Researcher: The target is H/ACA ribonucleoprotein complex subunit 2 from Rhabditida, and the site is a helical surface flanked by loops. The binder is an 81-residue minibinder.

Target sequence: MGKRNVSESEMNESAVSANGELEAPTTEKDEYQTLCDLVNPIAQPLANRKLAKKLYKLIKKSSGNNKLLREGIKDVQKELRRNQKGICILAGNVSPIDVYSHIPGICEEKEIPYIYIPSREQLGLAVGHRRPSILIFIKPDASYQELYDELAEQLLHLTVEVN

Starting binder: MSDEEILERLRRNPRLLGIKYLLIYVVRRRRRGRPVAIPFLEWFREELERKDYRDEDERELIRAVREIVREYLEEERRAAQ

In silico complex, binder last:
């Protein structure tokens, strides 16, 4: 019983099955970190949990109107080609990642705020459907302008330095 | 050959457009002082090696891109130590 906990292995089945915990706290931080651990390592920058919560809020406010939220590689590339203003959100657990690996470069070139969130499954749920979503583009709108402006500025600072 | 000269030559060649955007990502983040993940640079290096190139002009250009990626990878590896 009181041997030692296998705290170094999060996916270790033997640690889970063998080690009862008197108080095994499970938090939103632990769940979010688990999703982040599964992210493709080239998917950067990756939103921390606090930023992701704000992003999901923006997604939910823009969902249901395809003039405000564009989804999928084809539609997002169309918005980028048209130099539309928006925020680009990518899922980081996509394989193979080369299907959209050019999108961050386009966003850097056009100075479009962009970020990865960890889970295509959670992105799909936030958009409003069960199927996974790998890439969305959210346009500004008066109905959520303050949140949009805050996030756009925050995301551009993640990609811009004073150095 | 400067980063900008390389990017301009890549822009003129539709066959290399994907490579252009990968290089833009690296160059713009470097210019802004932001790190580029070592796994990304390693993947990019492999991607450059995997593709077939049509002629010597393309191969010359890609050799220049490889050098930029090698340089940046070396810098990021040093920073990670």
């Amino acid at each position: 019983m009181g041997k030692r906990n296998v705290s170094e292995s999060e996916m270790n089945e033997s640690a889970v099955s063998a080690n009862g915990e008197l108080e095994a706290p499970t938090t939103e931080k632990d769940e979010y970190q688990t999703l982040c651990d599964l992210v493709n390592p080239i998917a950067q920058p990756l939103a921390n949990r606090k930023l992701a919560k704000k992003l999901y809020k923006l997604i939910k406010k823009s969902s249901g109107n395809n003039k405000l939220l564009r989804e999928g590689i084809k539609d997002v590339q169309k918005e980028l080609r048209r130099n539309q203003k928006g925020i680009c959100i990518l899922a980081g657990n996509v394989s193979p990642i080369d299907v959209y690996s050019h999108i961050p470069g386009i966003c850097e070139e056009k100075e479009i705020p962009y970020i990865y969130i960890p889970s295509r499954e959670q992105l799909g749920l936030a958009v409003g459907h069960r199927r996974p979503s790998i890439l969305i583009f959210i346009k500004p709108d008066a109905s959520y302008q303050e949140l949009y402006d805050e996030l756009a500025e925050q995301l551009l600072h993640l990609t811009v330095e004073v150095n | 050959m400067s980063d900008e000269e390389i990017l301009e030559r890549l822009r003129r060649n539709p066959r290399l457009l994907g490579i252009k955007y990968l290089l833009i990502y690296v160059v713009r983040r470097r210019r802004r002082g932001r790190p580029v993940a070592i796994p990304f640079l390693e993947w990019f290096r492999e991607e450059l090696e995997r593709k077939d190139y049509r002629d010597e002009d393309e191969r010359e250009l890609i050799r220049a891109v490889r050098e930029i990626v090698r340089e940046y990878l070396e810098e990021e590896r040093r920073a990670a130590q």

Modeller: On the target, that surface runs from I97 to E109, bordered by a loop around I42 and by the C-terminal tail. The binder faces it with its second and third helices and the loop between them. All structures and outcomes here are computed, and none is measured.

Researcher: What happens with the binder substitutions I24L, in helix 2, and R29M, in the loop?

Modeller: Predicted binding is sharply reduced. I24 originally rests against the target's E109, and R29 forms a salt bridge with E108, which neutral methionine cannot do. The variant has no reliable placement, so its contacts are unknown.

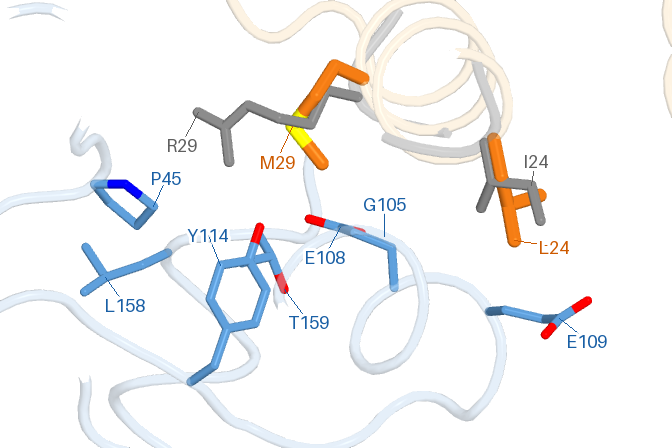
R29M and I24L laid onto the earlier pose near target E108 and E109, with old side chains gray, new ones orange and target residues blue. In every panel, a dashed line is a polar contact in that particular model; a bond that most other predictions lack is treated as absent in the text.

Researcher: Back on the starting design, what about Y21F, R29K, R31Q and R32W?

Modeller: They are predicted to diminish binding greatly, and the pose becomes uncertain. Y21 lies across the target's H102, G105 and I106, and phenylalanine lacks its hydroxyl. Lysine keeps the charge at 29, but tryptophan cannot reproduce R32's salt bridge to E108. R31 has no stable contact to lose.

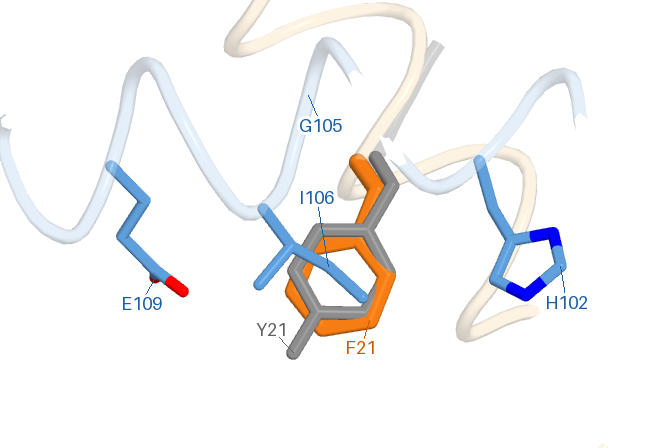
Y21F laid onto the earlier pose, beside target H102, G105 and I106.

Researcher: And G33R in the loop, with F40M in helix 3?

Modeller: Here predicted binding is much reduced. Neither residue at 33 engages the target. M40 keeps F40's contact with target I42 and adds P41, while the binder's L22 leaves S101. Losing a rigid ring or a flexible glycine may matter, but the contacts hardly explain the drop.

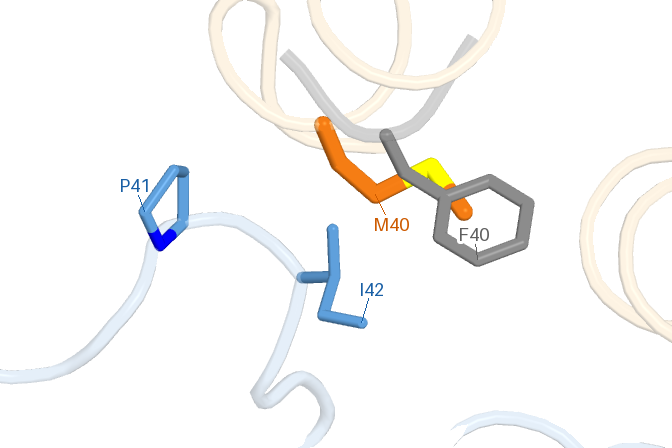
F40M beside target P41 and I42.

Researcher: How do R28I and R34Y fare?

Modeller: The pair is predicted to diminish binding. I28 still touches the target's E108, without arginine's complementary charge. Y34 sits against target L158 and T159 but loses R34's hydrogen bond to the L158 backbone. Nonpolar contact may be a poor exchange for those polar interactions.

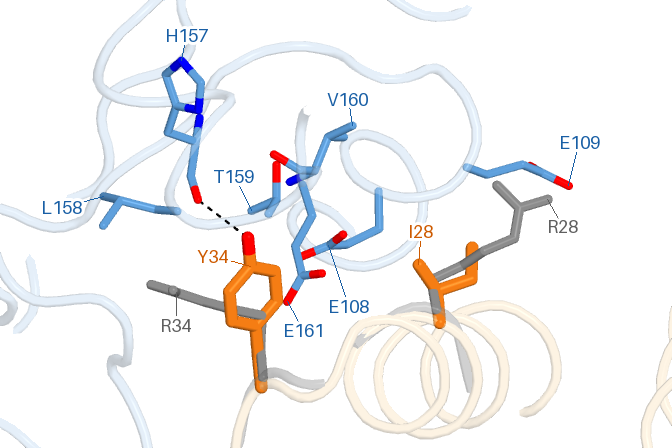
R28I and R34Y with target E108, L158 and T159.

Researcher: What about R28G with R32L?

Modeller: Predicted binding is strongly reduced, with no dependable pose. Both arginines meet the target's E108 in the starting design, R32 through a salt bridge. Removing their charge plausibly hurts beside an acidic patch, and glycine may also loosen helix 2.

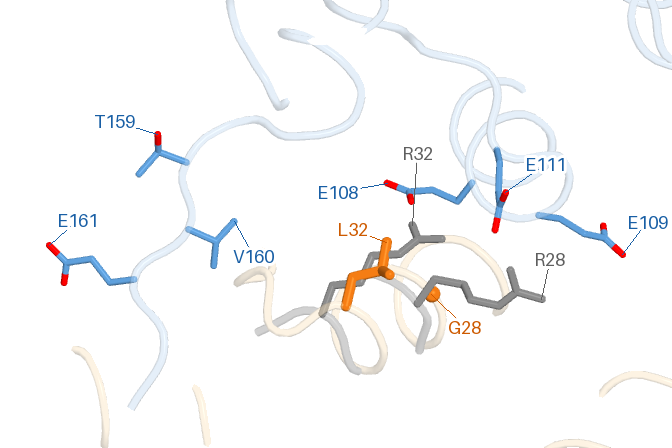
R28G and R32L near target E108 and E109.

Researcher: Suppose the design takes Y21F, R29W, R32H and P39G.

Modeller: That is predicted to diminish binding severely, and the model cannot settle on a placement. Tryptophan and mostly neutral histidine are poor replacements for arginines paired with target E108. The design also gives up Y21's hydroxyl and the proline ring resting on target P41, so the cause cannot be narrowed down.

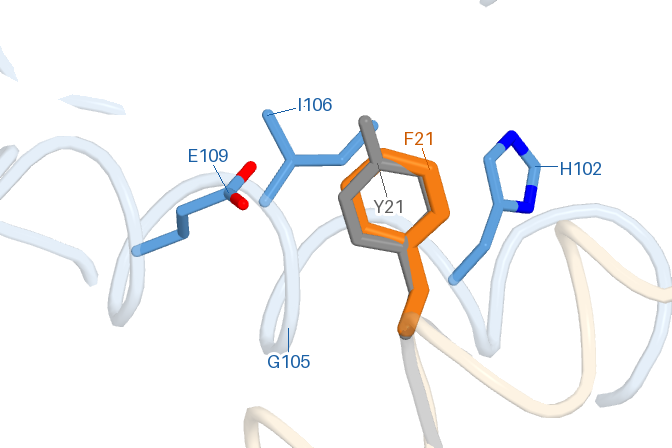
Y21F laid onto the earlier pose, with target H102, G105 and I106.

Researcher: What do K20H and Y25H do in helix 2?

Modeller: Predicted binding is again far reduced. In the starting design, K20 grazes the target's E109, while Y25 covers P104 and hydrogen-bonds to the Q44 backbone. The shorter histidine may not span that gap, though the new pose is too uncertain to tell.

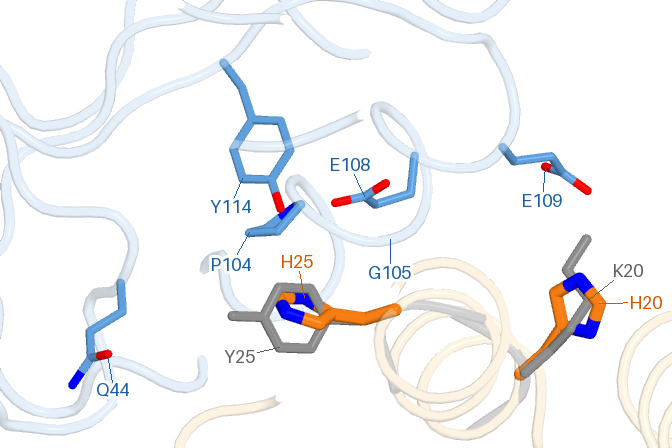
K20H and Y25H near target Q44, P104 and E109.

Researcher: And D3E, in helix 1, with I24L?

Modeller: These conservative substitutions are predicted to diminish binding. Position 3 stays off the target, and L24 touches E109 as I24 does. Leucine's different branching could fit less well, but the contacts show no cause.

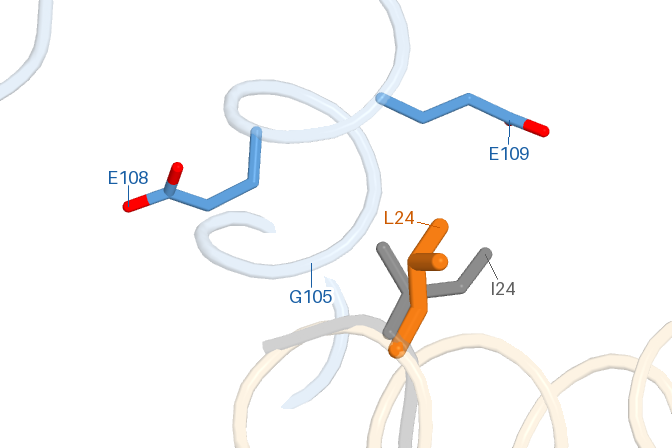
I24L beside target G105, E108 and E109.

Researcher: How about Y21W, I24L, R28I and R34K together?

Modeller: Predicted binding is reduced, and the binder shifts. The bulkier W21 keeps target H102 and I106 but loses G105. L24 leaves E109, which I28 now touches along with E108. K34 abandons the target's tail for a salt bridge with E108, while R32 loses its own. The rearranged contacts apparently do not make up for the old ones.

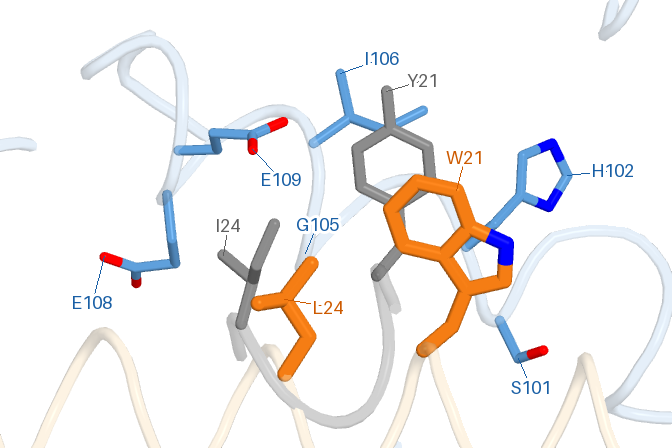
Y21W and I24L with target H102, G105, I106 and E109.

Researcher: What comes of L22R in helix 2 and F40Y in helix 3?

Modeller: Predicted binding is improved, making this the best design so far, and both substitutions carry forward. L22's contact with target S101 gives way to an arginine that only brushes S101 and D98. Y40 stays on I42. Positive charge near D98 may help, but the contacts leave the gain largely unexplained.

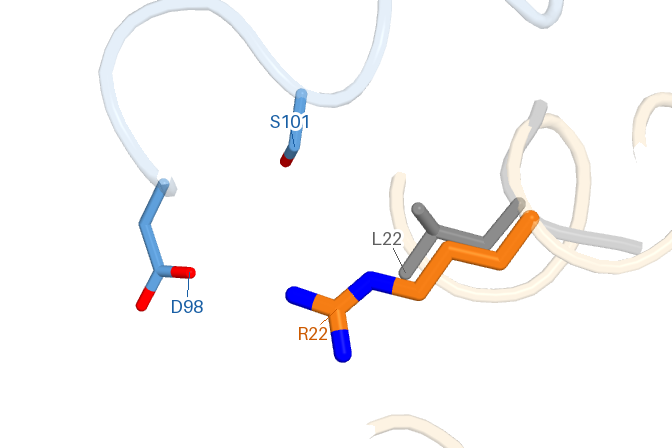
L22R near target D98 and S101.

Researcher: Building on that design, what about G18T in helix 2 and W43H in helix 3?

Modeller: They are predicted to diminish binding substantially. Position 18 has no lasting contact either way. W43 lies against target I42 and S101 and hydrogen-bonds to D98, whereas the smaller H43 retains only I42. The binder's E47 also comes close to D98, where like charges may repel, and R34 loses its hydrogen bond to L158.

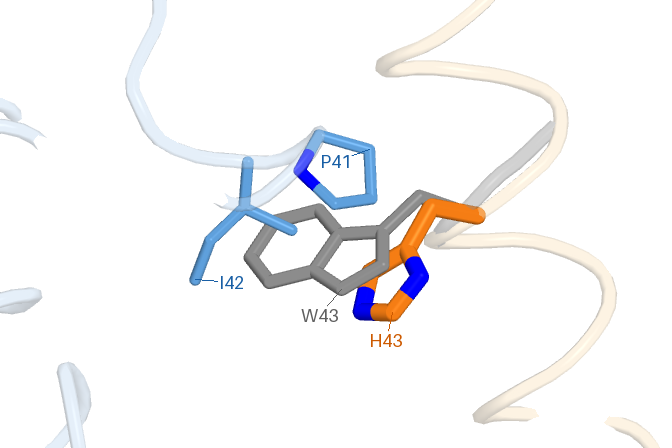
W43H near target P41 and I42, with the old binder laid onto the new pose.

Researcher: And R22H with R28K?

Modeller: With these, predicted binding is reduced. H22 gains a hydrogen bond to target S101 but largely gives up the positive charge. K28 stays on E108 yet loses R28's hydrogen bond to the E109 backbone. The binder's W43 leaves S101 and E47 again approaches D98, so the losses seem to outweigh the new bond.

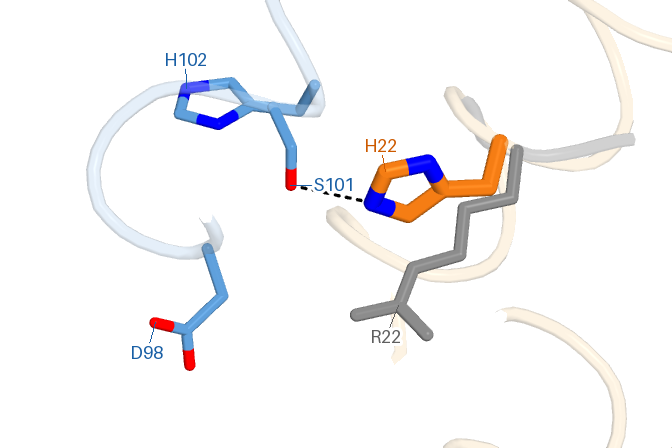
R22H beside target D98, S101 and H102.

Researcher: What about D3I, R31N, G33P and E47Y?

Modeller: The set is predicted to boost binding, so it joins the best design so far. None of these positions has a stable contact beforehand. Now P33 meets target E161 and Y47 rests on D98, while I3 and N31 remain free. The binder's R22 hydrogen-bonds to S101 and the D98 backbone, and K20 forms a salt bridge with E109, although R29 lets go of E108 and Y114. Replacing an acid near D98 and stiffening the loop are both plausible contributions.

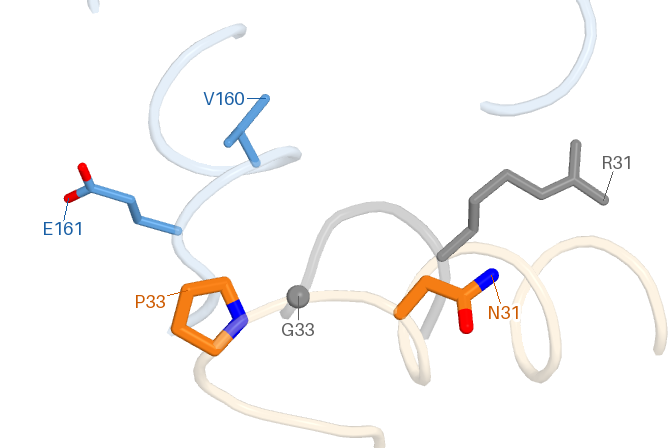
G33P and R31N near target V160 and E161.

Researcher: From there, how do Y25R and R34L fare?

Modeller: Predicted binding is greatly reduced. R25 keeps the tyrosine's contacts with target P104 and Q44 and adds a hydrogen bond to the I42 backbone. L34 touches V162, as R34 now does. The contacts do not explain the loss, though a flat ring may suit P104 better, or the charge at 34 may matter.

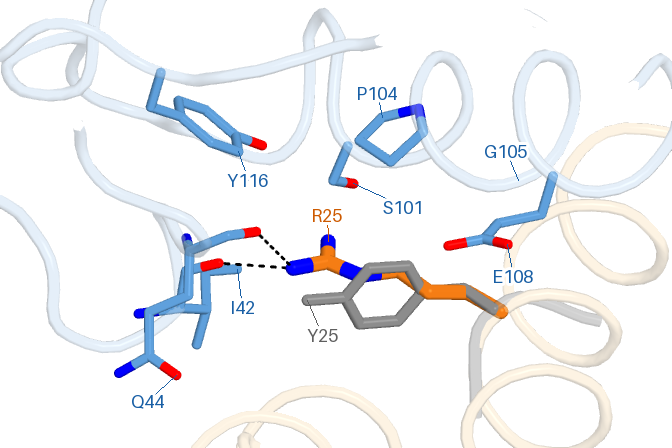
Y25R with target I42, Q44 and P104.

Researcher: What happens with G18T and P39A?

Modeller: Predicted binding is improved, and both enter the best design so far. T18 sits against target H102, which glycine only skims. A39 has just a light touch on P41 and I42, where proline rests on P41. The binder's V36 settles onto I42 and Q44, and Y40 hydrogen-bonds to the S101 backbone. Meanwhile Y25 loses its bond to Q44, R28 leaves E108 and W43 leaves I42. Alanine may let helix 3 sit better, but the credit cannot be divided.

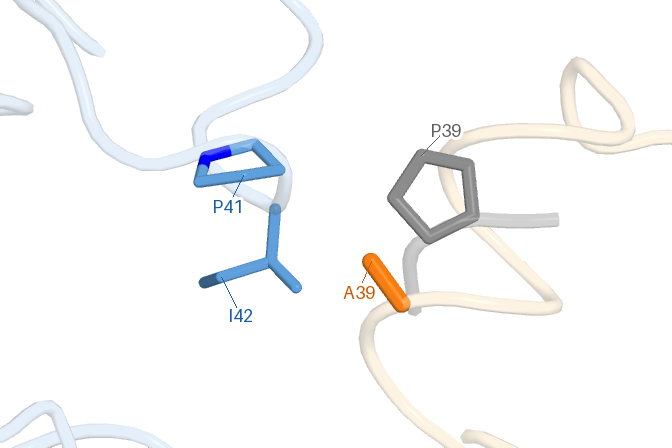
P39A beside target P41 and I42.

Researcher: On that design, what about T18P and R22Y?

Modeller: A large loss is predicted, with binding much reduced. P18 scarcely reaches target H102, and proline may distort the helix. Y22 keeps H102 and the hydrogen bond to S101, but loses arginine's charge and its bond to the D98 backbone.

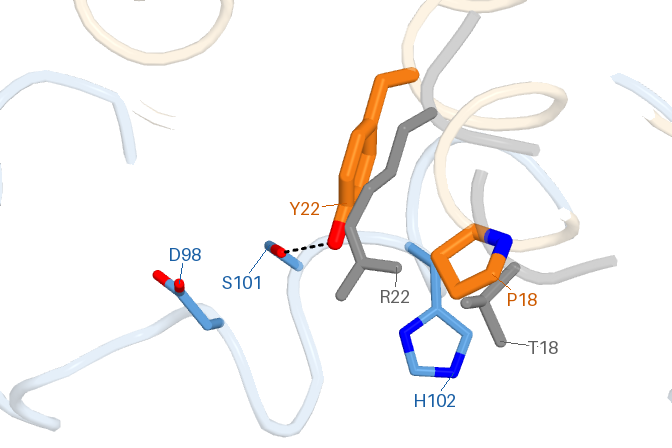
T18P and R22Y near target D98, S101 and H102.

Researcher: And W43H with E67R, in helix 4?

Modeller: Predicted binding is essentially unchanged, and neither is kept. H43 covers target I97, D98 and S101 as W43 does, with its hydrogen bond going to S101 instead of D98. Position 67 stays clear of the target. Histidine seems tolerable here, perhaps because Y47 has replaced the neighbouring acid, although E67R could be masking a cost.

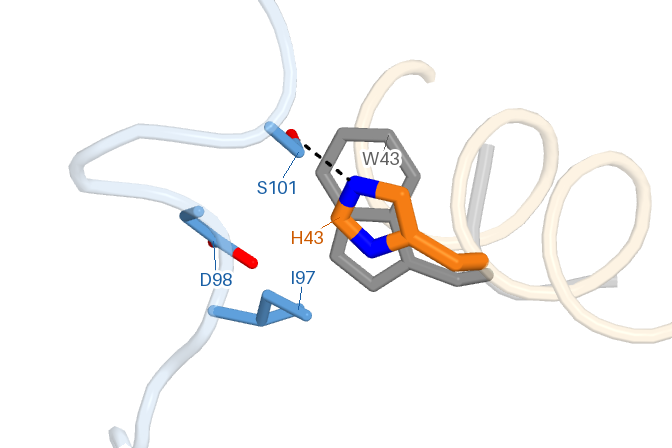
W43H with target I97, D98 and S101.

Researcher: What do R22L, N31E, P33G and Y40F do?

Modeller: They are predicted to diminish binding markedly, and the pose moves. L22 touches target S101 but cannot form arginine's hydrogen bonds. F40 keeps I42 but lacks the hydroxyl and loses the bond to S101. E31 loses N31's faint contact with the target's tail, and position 33 touches nothing either way. T18 and V36 also disengage. This suggests that polar groups around D98 and S101 help hold the binder in place.

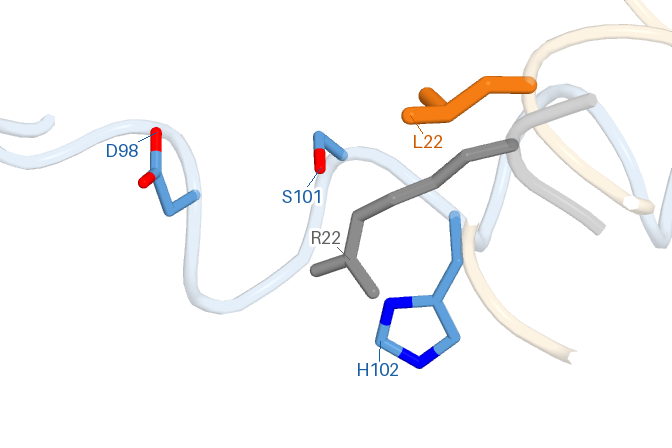
R22L beside target D98, S101 and H102.

Researcher: Which design comes out best overall?

Modeller: The one combining D3I, G18T, L22R, R31N, G33P, P39A, F40Y and E47Y. Its predicted binding is greatly improved over the start, and its interface is modelled with confidence.

Final binder: MSIEEILERLRRNPRLLTIKYRLIYVVRRRNRPRPVAIAYLEWFREYLERKDYRDEDERELIRAVREIVREYLEEERRAAQ

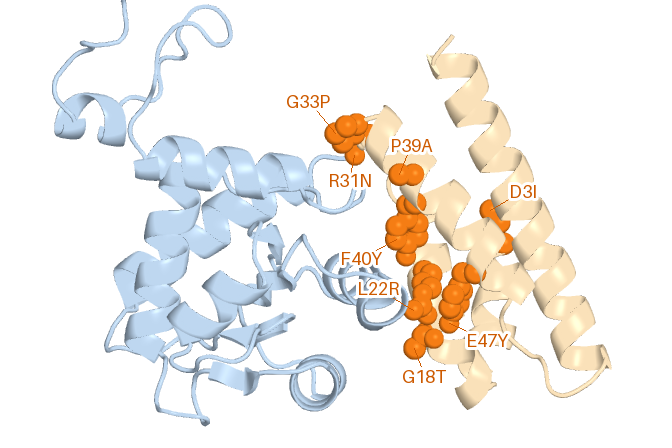
The final complex, with the target pale blue, the binder pale orange and side chains that differ from the start as orange spheres.

Researcher: So what does this target want from a binder?

Modeller: The predictions favor aromatic rings laid along the target's helix, with Y21 over H102, G105 and I106, and Y25 over P104 and E108. Compact side chains fill in around them: T18 on H102, I24 on E109 and V36 on I42 and Q44, with alanine at 39.

Around the target's D98 and S101, they favor hydrogen-bond donors and positive charge: R22, Y40, which also covers I42, and R50 in a salt bridge with D98. Rings at 43 and 47 complete that patch. At the other end, R32 pairs with E108.

Since the substitutions come in groups, the preferences at single positions are inferences. They argue against stripping arginines from the face near E108, replacing Y21 or Y25, putting leucine at 24 or proline at 18, and leaving an acid facing D98.